The target is the preprotein translocase subunit SecB from Bacillales. The site considered here combines strands, a short stretch of helix and neighboring loops.

Target sequence: MELNSKKYQDLINDIDIDEIILRNLAVNNPSELLQENIQISTEHSISDYRREGDLFKVLTEFVVNGTGSSQDIFSIHFTLEVVYKLDKQYNFENQYFDLFTQNNVPVNVWPFARELVSNLTMRMGLPPLLLPVLRVK

Starting design, a 65-residue minibinder: MRYEVIIRIKVGGKIYEVTFDIDDAESLSEVWDKATEKVDEIIEKNDIDYFLINFKISIQIIKLD

This is the structural model for those sequences.
């Protein structure tokens, strides 16, 4: 089904961030980063969303790993839930929420994830890790 | 100190890979800063402007001496 652009714009205009909640955090820091061969990777994904009354809730997952030649150096894994408030006057089909989840939720959550990763890496005795700035056109 | 840096960005089913050397680094922090600057450069050069549900950035730093 093809989406109506005006209706999607109405969703964007009516939806506001209510909360961003840290649901889970796991950090392991067993080794020094200053090994001879290191790899640092970052990854994020959106697992699912749900509607609860006038709330739209999206779970986002972030994984940052540091690995050496034969061992883990550190790992950071956390889940941020973004809670949006909806205008009760409108009822939108799931396809609009699918699109919003793909295009808007990452933009909204990324700054919080970026700050958290930078803060954690600094406290772990690592150089502060800044995730790149991402945008939706 | 000398380092080799390999950057891989996987987004939207595409992989962008760049390898470069840093010949006179004073610290790992300097290497990291230069690597993140290169990541930003790759994103701009390839017009990577989408947030995608699944995306991964890998920075591999190899000490050469």

All structures and binding changes here come from computational prediction, not laboratory measurement. Each variant changes the binder and is compared with the reference, the best design so far.

Q: What does K63R do in the binder's third strand?

A: The prediction is essentially unchanged, so the starting design remains the reference. Both residues are positively charged, and neither design can be placed reliably on the target.

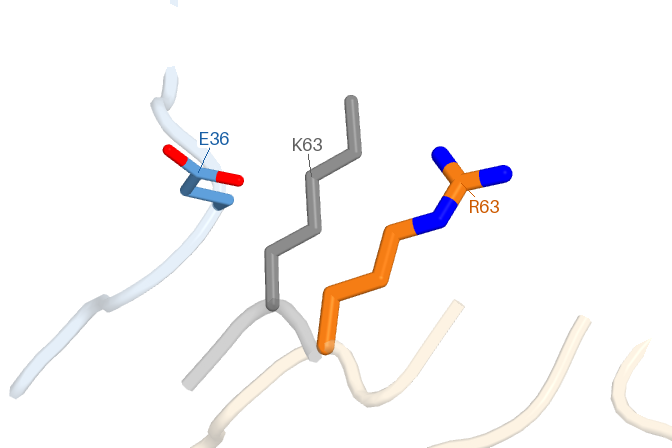
K63R near target E36, with the old side chain gray, the new one orange and the target blue. Here and below, any dashes link polar atoms that lie close in one sampled model; a bond that most other predictions lack is treated as absent in the text.

Q: How does I57M, in the same strand, fare?

A: It comes out ahead in the prediction and becomes the reference. The binder now has a credible position, with the backbone of M57 hydrogen-bonded to that of target T42. A backbone bond does not itself explain why methionine helps.

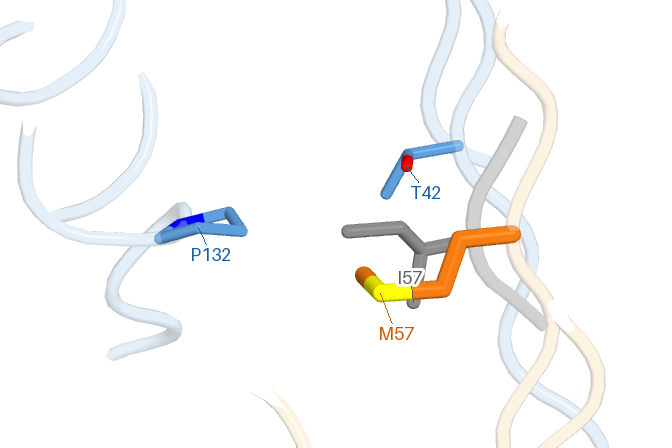
I57M with target T42 and P132.

Q: What about I59V, two residues along?

A: The predicted effect is neutral, and I59 stays. Either residue pairs with the backbone of target I40. Binder W32 gains a hydrogen bond to the backbone of target L130, without evident benefit.

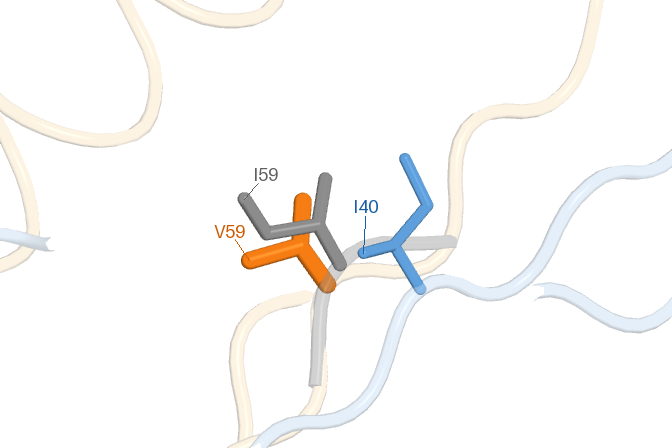
I59V beside target I40.

Q: What happens with F55S+M57L+I61N, in the third strand and the preceding loop?

A: The calculation strongly disfavors this variant, and it is dropped. In the reference, F55 rests against target H44, while M57 and I61 pair with the backbones of target T42 and I38. The variant has no reliable placement. Making two hydrophobic side chains polar may be responsible, but the three changes cannot be separated.

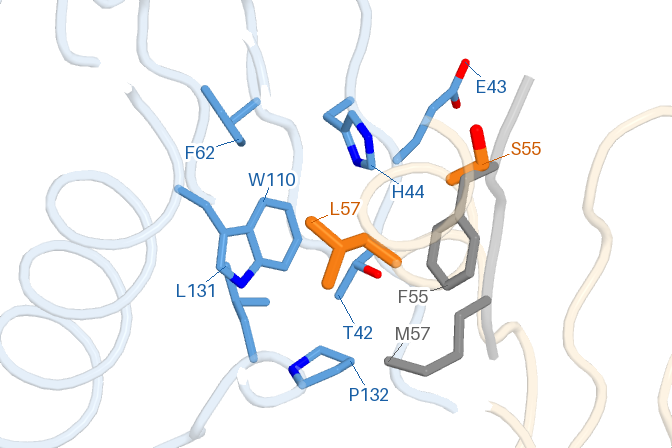
M57L and F55S, overlaid on the reference's pose, near target T42, H44, W110 and P132.

Q: And L28A+E44D+K56Q, spanning the first helix and third strand?

A: Predicted binding is much weaker, so the reference stands. Binder L28 and E44 only graze target I38 and R135, whereas K56 forms a salt bridge with target E43. Glutamine lacks the charge for that bridge, which may be one reason the variant no longer docks convincingly, though the two shortened helix residues could also contribute.

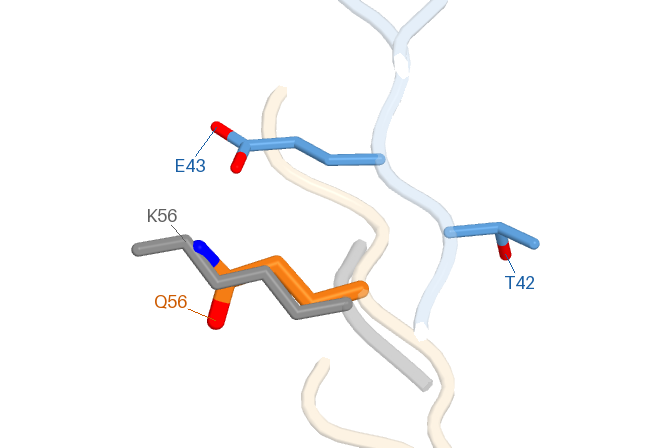
K56Q with target T42 and E43.

Q: What comes of Y50M+F51W+K63R, two loop changes plus the earlier strand change?

A: The predicted effect is large and positive, and all three enter the reference. F51 contacts target V107, W110 and L134; the larger W51 keeps the latter two and reaches H44, S45, I46, F62, P106 and V109. M50 gives up tyrosine's hydrogen bonds to the target backbone from P132 to R135, but lies against W110 and P132 to L134 and makes a backbone hydrogen bond to H44.

Binder R63 meets target E36 as lysine does. Elsewhere, binder M57 gains packing against T42 and K56 loses its salt bridge. Better filling of a largely hydrophobic pocket plausibly drives the gain, although no single change can be credited.

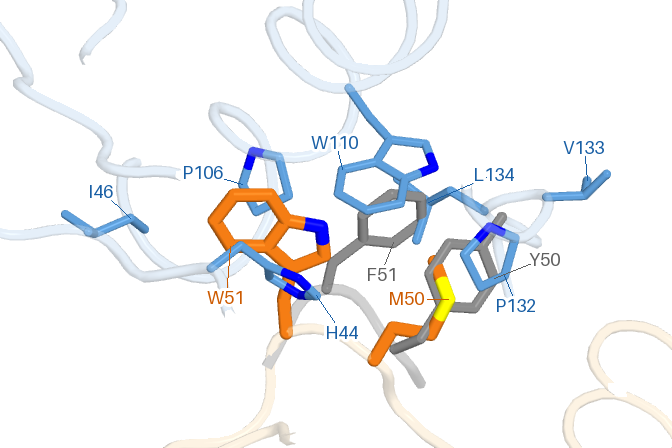
F51W and Y50M among target H44, I46, P106, W110 and P132 to L134.

Q: How does S58I affect the third strand?

A: It is expected to help and is carried forward. Serine touches target Q39 and S41, isoleucine only Q39. Binder K56 regains its salt bridge, Q60 meets target Q39, and L28 shifts from target L33 to L34. Isoleucine's preference for strand conformations may steady this edge.

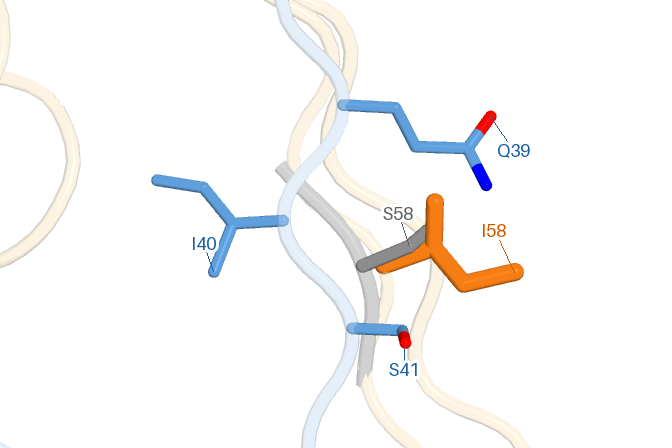
S58I alongside target Q39, I40 and S41.

Q: What does W32D do in the first helix?

A: It falls far behind in the prediction and is discarded. W32 covers target I38, I40, P127 and L129 and hydrogen-bonds to the P127 backbone. With aspartate, no dependable binding arrangement emerges, probably because a small, charged side chain suits this hydrophobic patch poorly.

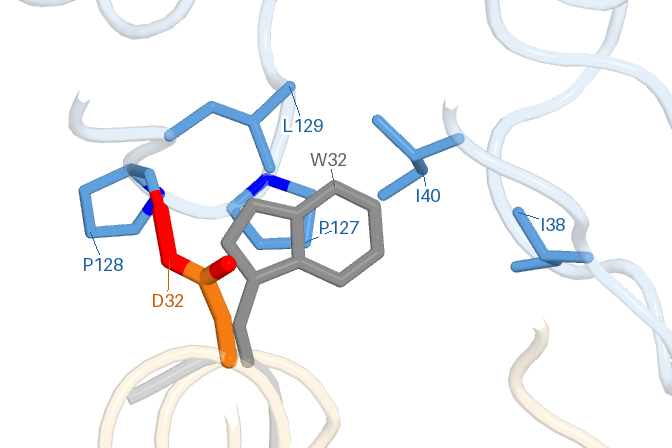
W32D facing target I38, I40, P127 and L129.

Q: How does I59V fare on the current reference?

A: This time predicted binding is weaker, and isoleucine is retained. The backbone bond to target I40 persists, but binder S29 loses its contact with target P127, W32 loses its hydrogen bond there, and L28 returns from target L34 to L33. The smaller side chain may let the helix shift, at a cost that seems to depend on the surrounding sequence.

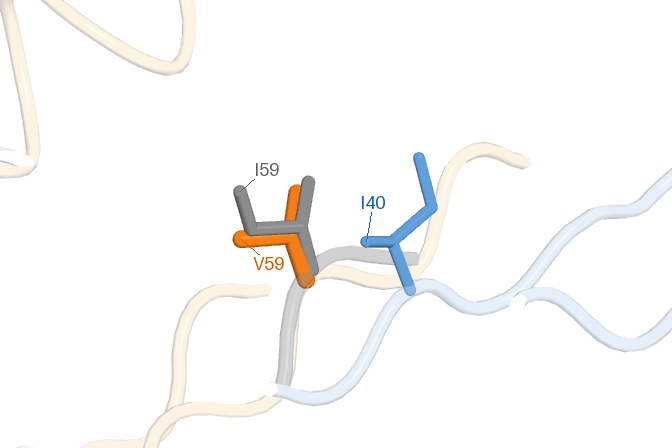
I59V next to target I40.

Q: What about D40L+M50F+I59D, across helix, loop and strand?

A: The set is expected to hurt greatly and is not kept. In the reference, D40 hydrogen-bonds to the backbone of target V133, M50 nestles against W110, P132 and L134, and I59 pairs with I40. The variant cannot be positioned with confidence. Leucine cannot make aspartate's side-chain bond, and aspartate is a poor strand former, but the blame cannot be apportioned.

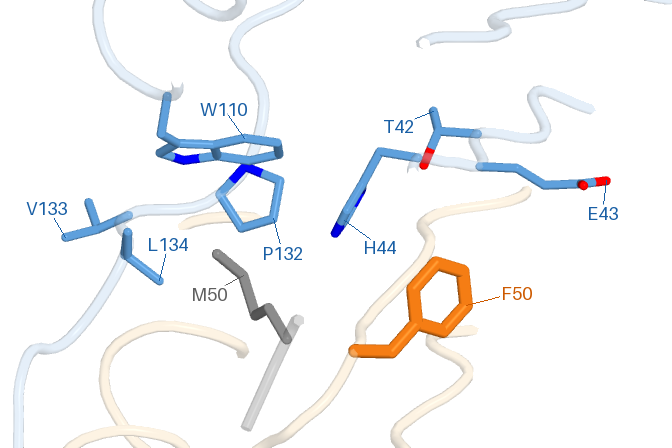
M50F, overlaid on the reference's pose, near target H44, W110, P132 and L134.

Q: What follows from K56R in the third strand?

A: The calculation shows no clear preference, so K56 remains. Both side chains form the salt bridge with target E43, suggesting that either positive charge serves. Binder D47 gains a bridge to target K137, while L28 loses contact with target L34.

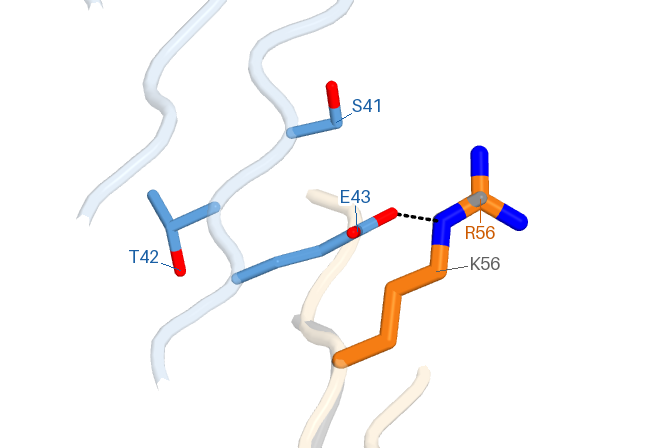
K56R with target S41, T42 and E43.

Q: And D40F, in the first helix?

A: Its predicted effect is strongly negative, and D40 stays. Aspartate sits against target V133 and hydrogen-bonds to its backbone, whereas phenylalanine hardly reaches it. Binder W32 also loses its bond to target P127, and E44 its contact with R135. This stretch of target backbone appears to need a polar partner more than hydrophobic bulk.

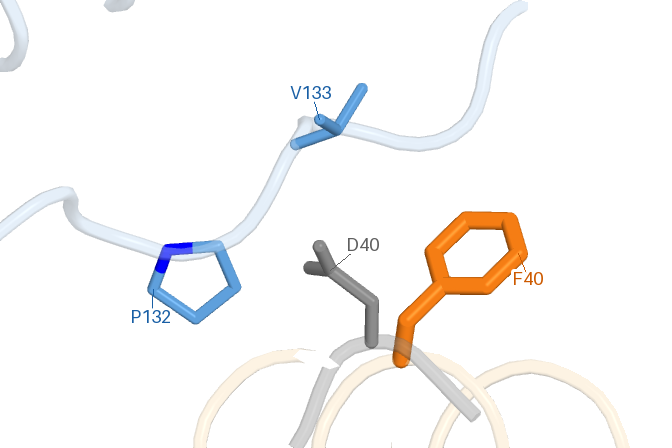
D40F near target P132 and V133.

Q: How does M50F+F55Q+I59V+I61M, in the loop and third strand, compare?

A: It comes out behind in the prediction, leaving the reference in place. F50 trades packing against target L134 for H44, Q55 adds a backbone bond with H44, and M61 adds contact with I38. Binder D47 and W51 gain contacts too, but D40 lets go of target V133 and W32 loses its bond to P127. Those losses may outweigh the gains, though which change causes them is unclear.

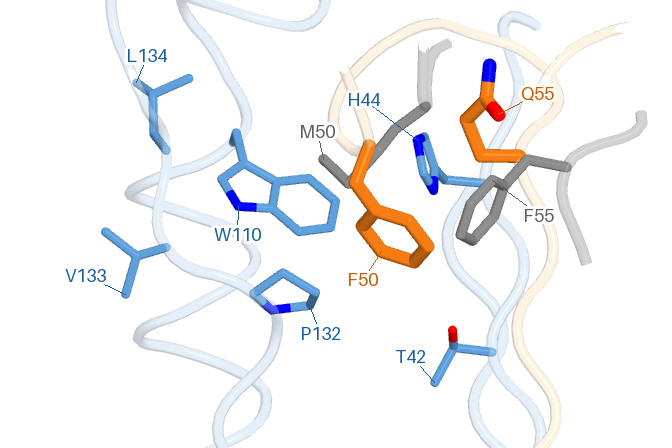
M50F and F55Q around target H44, W110, P132 and L134.

Q: What does W32F do in the first helix?

A: It is favored by the calculation and joins the reference. Phenylalanine keeps contact with target I40 and P127, while giving up I38, L129 and the hydrogen bond. The contacts do not explain the gain. Together with W32D, the result suggests that hydrophobic character matters more here than that bond.

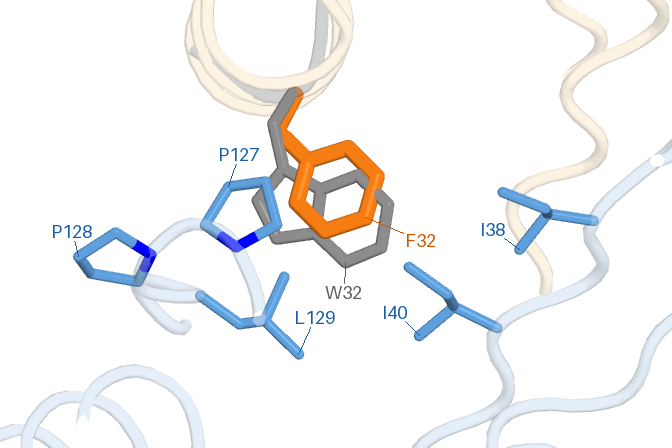
W32F facing target I38, I40, P127 and L129.

Q: What happens with L28M+F32L+F55L+M57H, across helix, loop and strand?

A: Predicted binding is far weaker, and the variant is set aside. Binder positions 32, 55 and 57 keep their partners, while M28 exchanges target P127 for L33. Binder E44 and Q60 lose contact with target R135 and Q39, and I58 gains S41. These modest shifts hardly account for the drop; losing two aromatic rings or placing polar histidine against target P132 may contribute.

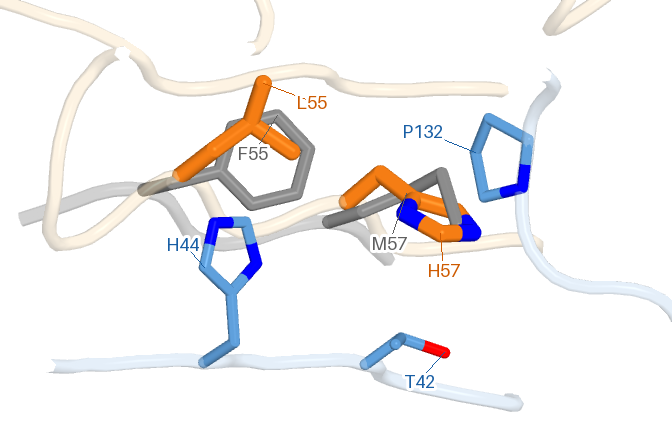
M57H and F55L with target T42, H44 and P132.

Q: What about I53P+M57V+Q60T+I61L, in the loop and third strand?

A: Predicted binding is stronger, and all four are adopted. V57 and L61 preserve the backbone bonds with target T42 and I38, although V57 loses methionine's packing against T42 and P132. T60 hydrogen-bonds to target Q39, which glutamine simply rests against. Position 53 has no lasting target contact either way. Proline may stiffen the loop, and valine and threonine suit strands, but their effects are not isolated.

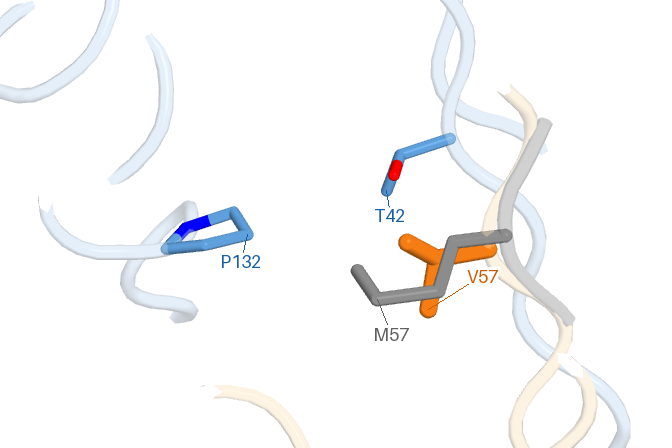
M57V with target T42 and P132.

This variant is the best overall, far ahead of the start in the prediction. It carries W32F+Y50M+F51W+I53P+I57V+S58I+Q60T+I61L+K63R.

Final sequence: MRYEVIIRIKVGGKIYEVTFDIDDAESLSEVFDKATEKVDEIIEKNDIDMWLPNFKVIITLIRLD

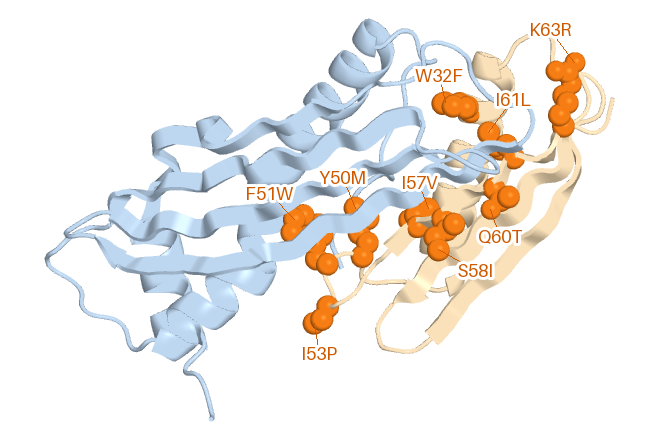
The final complex, with the target pale blue, the binder pale orange and side chains that differ from the start as orange spheres.

The predictions favor a binder strand whose positions 57, 59 and 61 pair with the backbones of target T42, I40 and I38. Isoleucine suits binder positions 58 and 59, and either lysine or arginine at 56 complements target E43. In the binder's loop, methionine at 50 and tryptophan at 51, introduced together, fill the hydrophobic region around target W110. On its helix, the preference is for phenylalanine at 32 against target I40 and P127, and aspartate at 40 to meet the V133 backbone.

The clearest things to avoid, according to the calculation, are a charged residue such as aspartate at binder position 32 and a bulky hydrophobic one at 40. Combinations that replace F55 or put polar residues at 57, 59 or 61 are also disfavored, though those changes are never tested alone.